# Fitting a minibinder to a putative pterin-4-alpha-carbinolamine dehydratase

How does a binder grip a helical surface where small, nonpolar side chains lie among charged ones? It has to cover alanine, glycine and leucine while accommodating nearby acids and bases, which are costly to strip of water. That is the problem at this site on a putative pterin-4-alpha-carbinolamine dehydratase from Actinomycetes.

Target sequence: MSKRTLLTEDEIAAGLAALPDWQREGGAIRRTAETADFRTAIRVVDQVAEAAEELDHHPDIDIRWRTLTFVLSTHSAGGLTGLDLTMAARIDRSLREA

Starting minibinder, 69 residues: GPPPLPADELSDEEREAPDGEREDARRFRDRYREELREAGGDDRETRELLEIFERAAEWFERRYPPRRQ

Co-folded model of the target and the binder:
């Protein structure tokens, strides 16, 4: 299976039903979250970095004090792939456990 | 998780609007199940995608239960 094959629009819509904190934004998906404090935000980023290295798939990360914004897309495919959904689920887990 | 929505309070139109989305979630779940089976159950990324679409399908079934025949 090619993990970097573009998802169809129907696939994206169905997958995002399971990822309700993520919003579709053009060819990408985005989530903004607030952690308890700055140290927690950095710990979440470190956990996300570990997951990104395991998948070889890396989000854009914006850190503004304790507010994190994650953006996912698969640039080589020109849109969203299964890796974007998988990475989003991993980010959700890190945020939930923080 | 969030509390379940009160399905009994939905209008008929609201209950019917997600049927296409429910069928899509089931279709993609079933596709990833088959892909995982063909990989011998040994494809972590396919398993994770399957889990995502399993949650989507379960969410639609709880929110919009299938009608009795």
């Amino acid at each position: 299976m090619s993990k970097r094959t573009l998802l169809t629009e129907d696939e994206i819509a169905a997958g995002l039903a399971a990822l309700p904190d993520w919003q579709r934004e053009g060819g990408a998906i985005r989530r903004t979250a607030e952690t308890a404090d700055f140290r927690t935000a950095i710990r979440v980023v470190d956990q996300v970095a570990e997951a990104a290295e395991e998948l070889d798939h890396h989000p854009d990360i914006d850190i503004r004090w304790r507010t994190l914004t994650f953006v996912l897309s698969t640039h080589s495919a020109g849109g969203l792939t299964g890796l974007d959904l998988t990475m989003a689920a991993r980010i959700d887990r890190s945020l939930r456990e923080a | 998780g969030p509390p379940p929505l009160p399905a009994d309070e939905l209008s008929d139109e609201e209950r019917e609007a997600p049927d296409g989305e429910r069928e899509d979630a089931r279709r993609f779940r079933d596709r990833y199940r088959e892909e995982l089976r063909e990989a011998g159950g040994d494809d972590r990324e396919t398993r994770e995608l399957l889990e995502i679409f399993e949650r989507a399908a379960e969410w639609f079934e709880r929110r919009y239960p299938p009608r009795r025949q």

All structures and binding effects here are computed, and none is measured. Each variant is built from and compared with the current lead, initially the starting design.

## Ala25 to Glu, Arg31 to Val and Glu48 to Asp

Do these mutations impair binding to the target?

Prediction: Yes, severely.

In the lead, binder Arg31 and Glu48 form salt bridges with target Glu11 and Arg90, respectively, while binder Ala25 grazes target Ala14. The variant cannot be placed reliably. Disrupted charge pairing or crowding could be responsible, but the mutations are not separated.

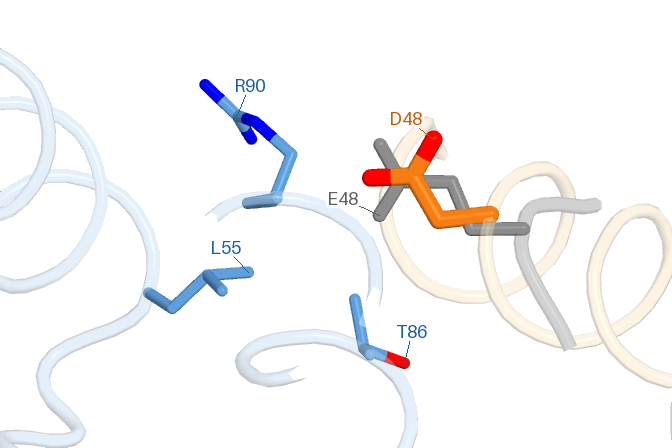
Binder Glu48 to Asp, with the old side chain gray, the new one orange, and target Leu55, Thr86 and Arg90 blue. The close-ups each come from a single predicted structure, whose polar contacts are dashed; the discussion ignores those that don't recur across predictions.

## Ile52 to Trp

Should you prioritize Ile52 to Trp when choosing binders to make?

Prediction: No, deprioritize it; binding falls sharply.

Ile52, on the binder's second helix, rests against target Leu85 and Ala89. With tryptophan, no dependable complex emerges. The large indole ring is also hydrophobic, but probably does not fit here.

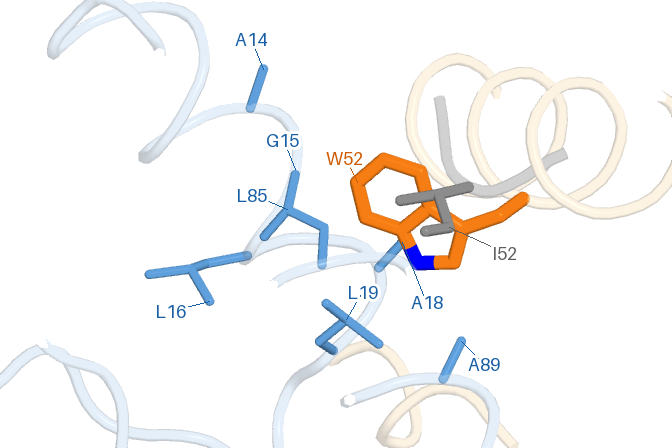
Ile52 to Trp, overlaid on the earlier design's pose, near target Ala18, Leu19, Leu85 and Ala89.

## Arg44 to Lys

After Arg44 to Lys, does the binder bind more or less avidly?

Prediction: Apparently neither; binding looks unchanged.

On the second helix, lysine keeps arginine's salt bridge to target Glu54 and its proximity to the like-charged target Arg90. Binder Glu35 loses contact with target Met1, at little apparent cost. The lead keeps arginine.

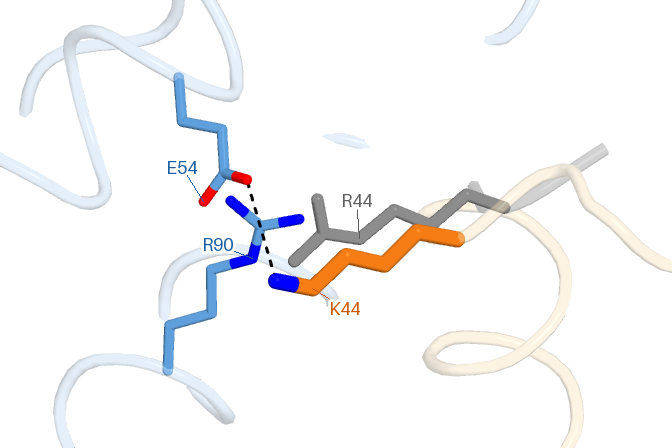
Arg44 to Lys beside target Glu54 and Arg90.

## Tyr32 to Trp and Arg44 to Phe

If we make both mutations, do we lose affinity?

Prediction: Yes, affinity falls steeply.

Tyr32, on the binder's first helix, touches target Met1 and hydrogen-bonds to target Glu11. Tryptophan lacks its hydroxyl, and phenylalanine cannot replace binder Arg44's salt bridge. Either could matter, as could the new ring shapes; the variant's placement is uncertain.

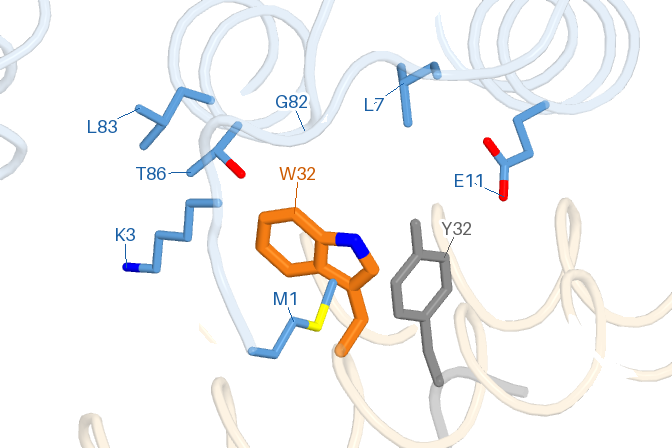
Tyr32 to Trp near target Met1, Lys3, Leu7 and Glu11.

## Arg27 to Leu, Tyr32 to Val and Phe53 to Leu

Gain, loss or no change from these mutations?

Prediction: A large loss.

Binder Arg27 only brushes target Asp10, whereas Phe53, on the second helix, lies across target Glu11, Ala14, Gly15 and Leu85. Removing its ring and that of binder Tyr32 may leave gaps, though the new contacts cannot be read reliably.

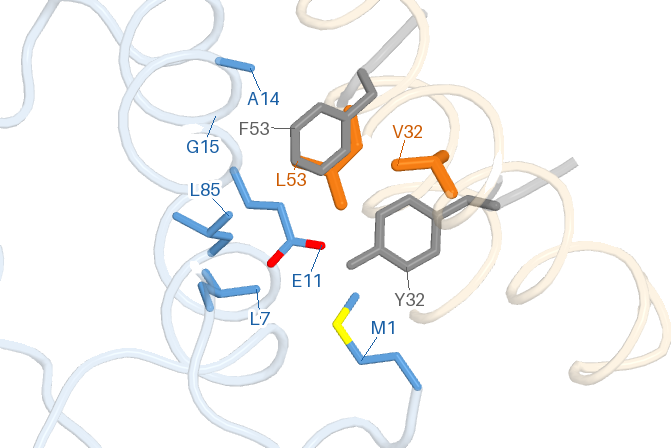
Phe53 to Leu and Tyr32 to Val near target Met1, Glu11, Ala14, Gly15 and Leu85.

## Leu49 to Glu and Ala56 to Asp

Does this pair weaken the interaction?

Prediction: Yes, it weakens it greatly.

Binder Leu49 sits against target Gly82, and binder Ala56 skims target Ala14, Ala17 and Ala18. The variant finds no convincing fit. These neighbours offer no positive charge, so burying carboxylates against them is probably costly.

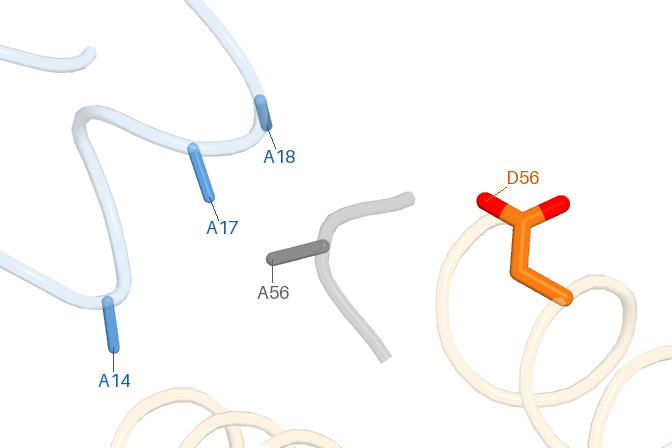
Ala56 to Asp, overlaid on the earlier design's pose, near target Ala14, Ala17 and Ala18.

## Glu45 to Trp and Leu49 to Ser

Do these second-helix mutations impair binding?

Prediction: Yes, binding is badly impaired.

Binder Glu45 lies against target Lys3 and Leu55. Tryptophan may crowd them, while serine offers target Gly82 less nonpolar cover than leucine. Without a trustworthy complex, both explanations remain open.

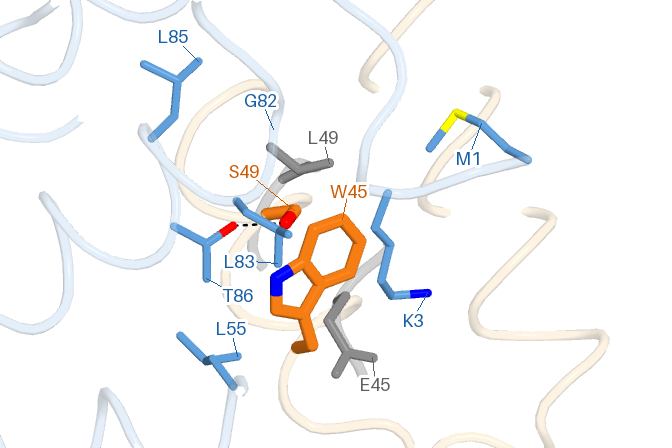
Glu45 to Trp and Leu49 to Ser near target Lys3, Leu55 and Gly82.

## Asp24 to Glu and Ala56 to Val

Should you prioritize this pair?

Prediction: No; binding drops a long way.

Binder Asp24 presses against the similarly negative target Asp10. Glutamate lengthens the side chain without removing the charge, and valine adds branching opposite the target's alanines. Repulsion or crowding is plausible, but the variant's position is unresolved.

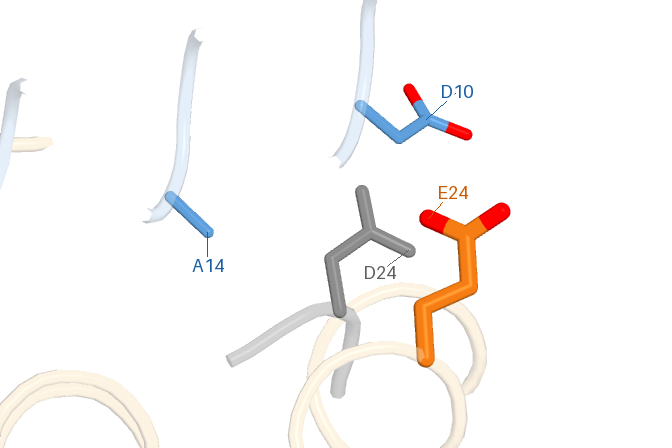
Asp24 to Glu beside target Asp10 and Ala14.

## Glu35 to Arg and Phe53 to Leu

After these mutations, is binding more or less avid?

Prediction: Much less avid, it seems.

Binder Glu35, touching target Met1 from the first helix, reverses charge, while binder position 53 loses the ring covering target Ala14 and Gly15. No reliable arrangement results, and this pair alone cannot assign the blame.

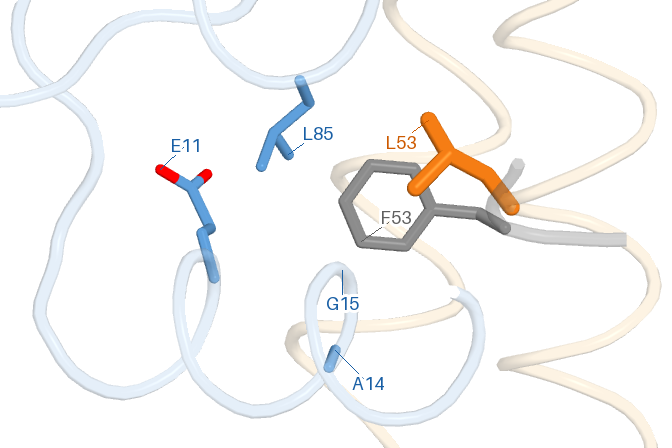
Phe53 to Leu near target Glu11, Ala14, Gly15 and Leu85.

## Asp24 to His, Phe28 to Gly and Glu48 to Asn

If we make these mutations, do we lose affinity?

Prediction: Yes, a great deal.

Binder Phe28 covers target Asp10, Glu11 and Ala14. Glycine removes that side chain and tends to loosen helices, while neutral Asn48 cannot form a salt bridge with target Arg90. The variant has no clear placement, and any of the mutations could contribute.

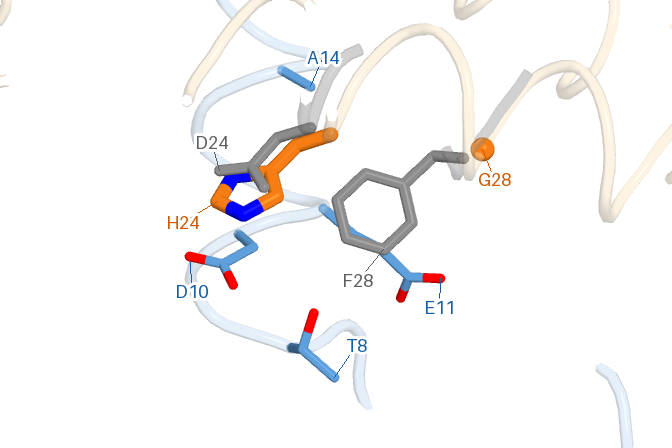
Phe28 to Gly and Asp24 to His near target Thr8, Asp10, Glu11 and Ala14.

## Asp43 to His

Gain, loss or no change from Asp43 to His?

Prediction: Loss.

From a binder loop, Asp43 forms a salt bridge with target Lys3. With histidine, the binding geometry becomes uncertain, suggesting that this lysine needs a negative partner.

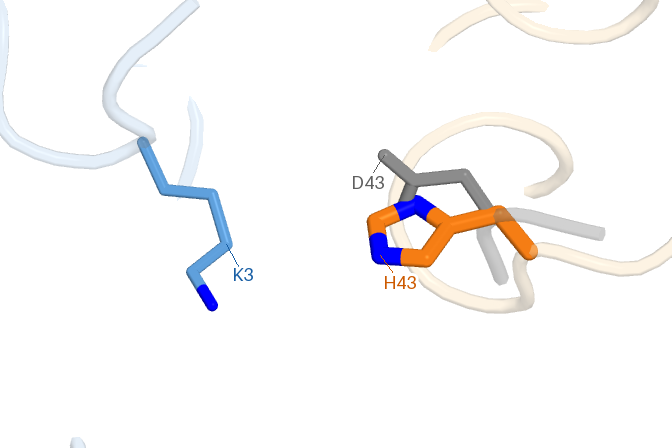
Asp43 to His beside target Lys3.

## Phe53 to Leu

Does Phe53 to Leu alone weaken the interaction?

Prediction: Yes, drastically.

Again the complex is poorly defined. Leucine probably cannot match the flat ring's coverage of target Glu11, Ala14, Gly15 and Leu85. This mutation could account for the losses in both earlier combinations containing it, though that does not clear its companions. The starting design remains the current lead.

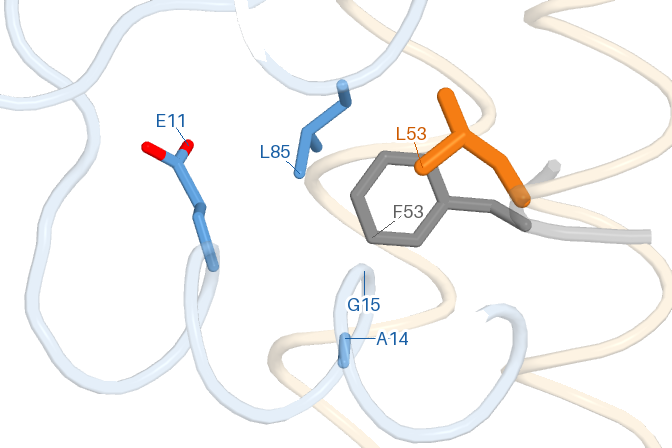
Phe53 to Leu with target Glu11, Ala14, Gly15 and Leu85.

## Asp24 to Ala and Arg31 to Ala

Do these first-helix mutations impair binding?

Prediction: No, they improve it.

Binder Ala24 touches target Asp10 and Glu11 without aspartate's like charge. Binder Ala31 gives up the salt bridge to target Glu11 and meets target Met1. Elsewhere, binder Phe28 leaves target Asp10 and Ala14, binder Tyr32 loses its hydrogen bond, and binder Glu21 reaches target Ala13 and the like-charged Asp10.

Relieved repulsion at position 24 and alanine's helix preference may outweigh the costs, though neither mutation is isolated. This variant becomes the current lead.

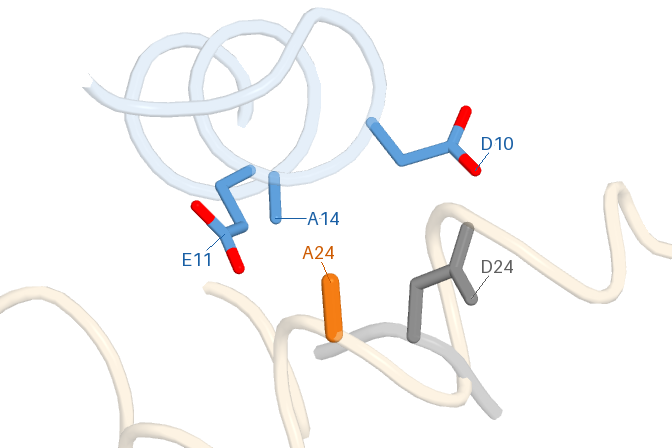
Asp24 to Ala near target Asp10, Glu11 and Ala14.

## Gly20 to Arg, Trp59 to Tyr and Phe60 to Leu

Should you prioritize these mutations?

Prediction: Yes, prioritize them; binding rises.

Where binder Gly20 hardly reaches target Asp10, arginine lies against it and forms a salt bridge. Binder Glu21 withdraws from that acid, and binder Phe28 loses a contact with target Met1. On the second helix, Tyr59 touches target Ala17 more lightly than tryptophan does, while Leu60 keeps target Ala17 but loses Ala14.

Better charge pairing is a plausible cause, but the credit belongs to the set. All three pass into the current lead.

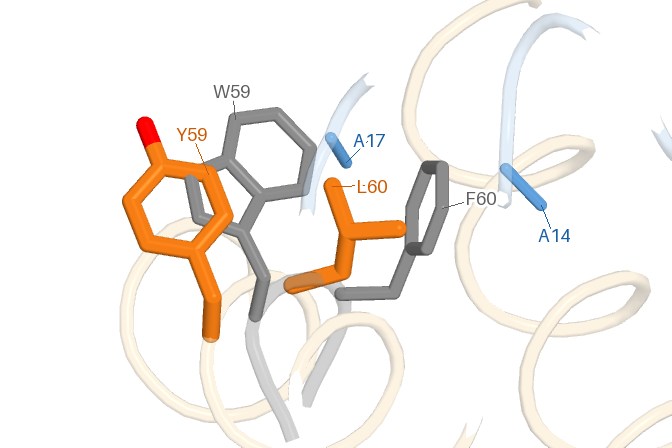
Phe60 to Leu and Trp59 to Tyr beside target Ala14 and Ala17.

## Asp43 to Tyr

After Asp43 to Tyr, does the binder bind more or less avidly?

Prediction: Far less avidly, it seems.

The loop's salt bridge to target Lys3 disappears, and tyrosine finds no lasting partner. Binder Phe28 and Ala31 gain contact with target Met1 without making up the loss. As with histidine, the missing negative charge is the likely cause, and aspartate stays.

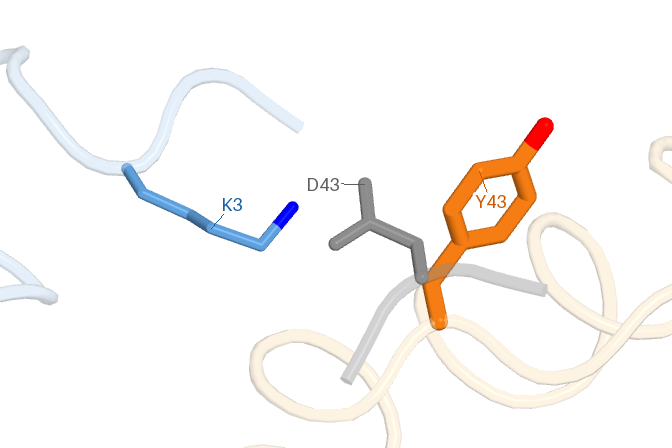
Asp43 to Tyr beside target Lys3.

## Phe28 to Met

If we change Phe28 to Met, do we lose affinity?

Prediction: No, we gain it.

In the lead, this first-helix phenylalanine rests only on target Glu11. Methionine keeps that contact and adds target Met1, perhaps because a flexible chain follows the surface better than a rigid ring. This variant becomes the current lead.

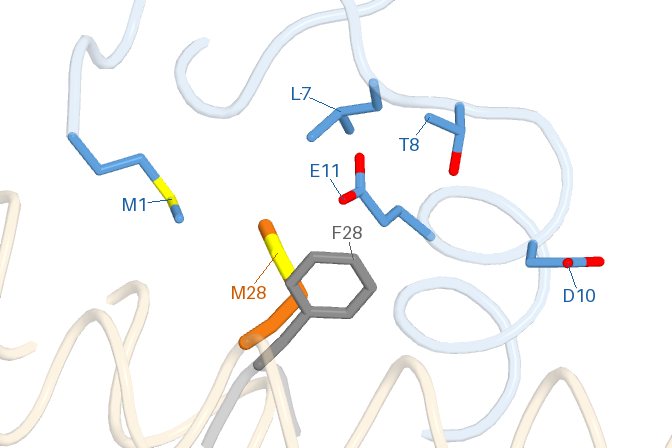
Phe28 to Met near target Met1, Leu7 and Glu11.

## Glu21 to Arg and Ile52 to Arg

Gain, loss or no change from this pair?

Prediction: A heavy loss.

Binder Glu21 touches target Ala13, and binder Ile52 meets target Leu85 and Ala89. The variant has no credible docked arrangement. A long, charged side chain probably suits that nonpolar patch poorly, although position 21 may contribute.

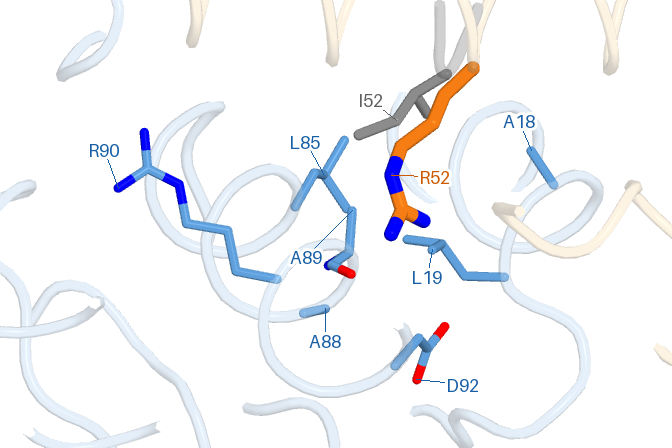
Ile52 to Arg, overlaid on the earlier design's pose, near target Leu85, Ala89 and Arg90.

## Arg44 to Glu

Does Arg44 to Glu weaken the interaction?

Prediction: No, it is essentially unaffected.

Arginine pairs with target Glu54 but sits near target Arg90 and Arg93. Glutamate sheds both attraction and repulsion, merely brushing Arg90. The effects may cancel, or the position may contribute little, as lysine also suggests. The lead is retained.

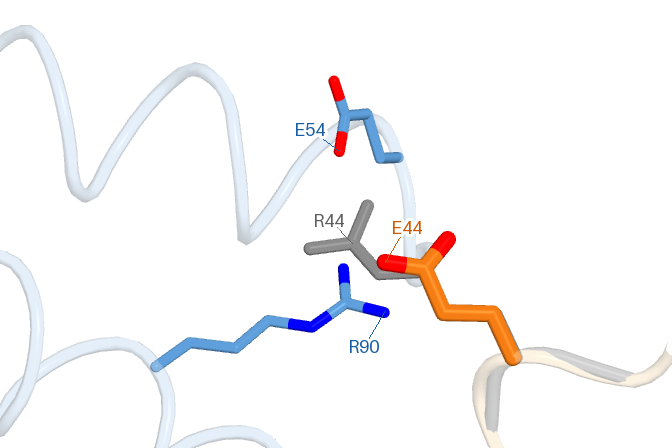
Arg44 to Glu beside target Glu54 and Arg90.

## What this target wants from a binder

The best design overall carries Gly20 to Arg, Asp24 to Ala, Phe28 to Met, Arg31 to Ala, Trp59 to Tyr and Phe60 to Leu. It is predicted to bind far better than the start, with a confidently modelled interface.

Final sequence: GPPPLPADELSDEEREAPDREREAARRMRDAYREELREAGGDDRETRELLEIFERAAEYLERRYPPRRQ

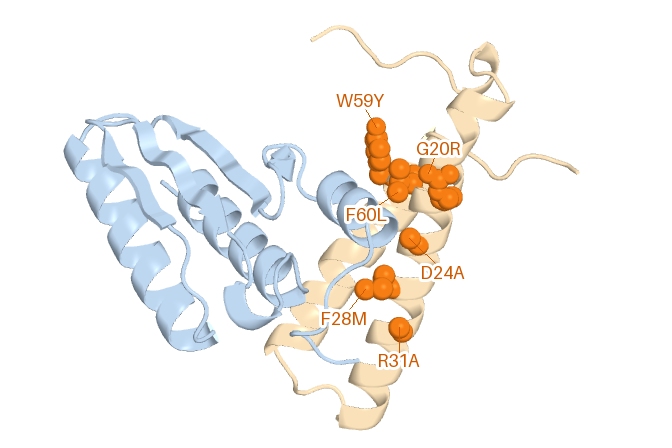
The whole final complex, with the target pale blue, the binder pale orange and side chains that differ from the start as orange spheres.

The predictions favor a closely fitted nonpolar face on the binder's second helix: Ile52 against target Leu85 and Ala89, and Phe53 over target Ala14, Gly15 and Leu85. Avoid tryptophan at 52 and leucine at 53. Keeping binder Leu49, a small Ala56 and the Glu48 salt bridge to target Arg90 also looks prudent, though that evidence comes from combined mutations.

Around that face, the predictions favor an acid at binder position 43 for target Lys3, and methionine over phenylalanine at 28. Opposite target Asp10, they favor binder Arg20 and a small, neutral Ala24, each supported only as part of a set.

Salt bridges are not equally valuable: binder position 44 tolerates either charge, and the Arg31 bridge is lost in a variant with better predicted binding. The changes to avoid are removing the loop's acid and, probably, putting charge or excess bulk against the target's nonpolar patches.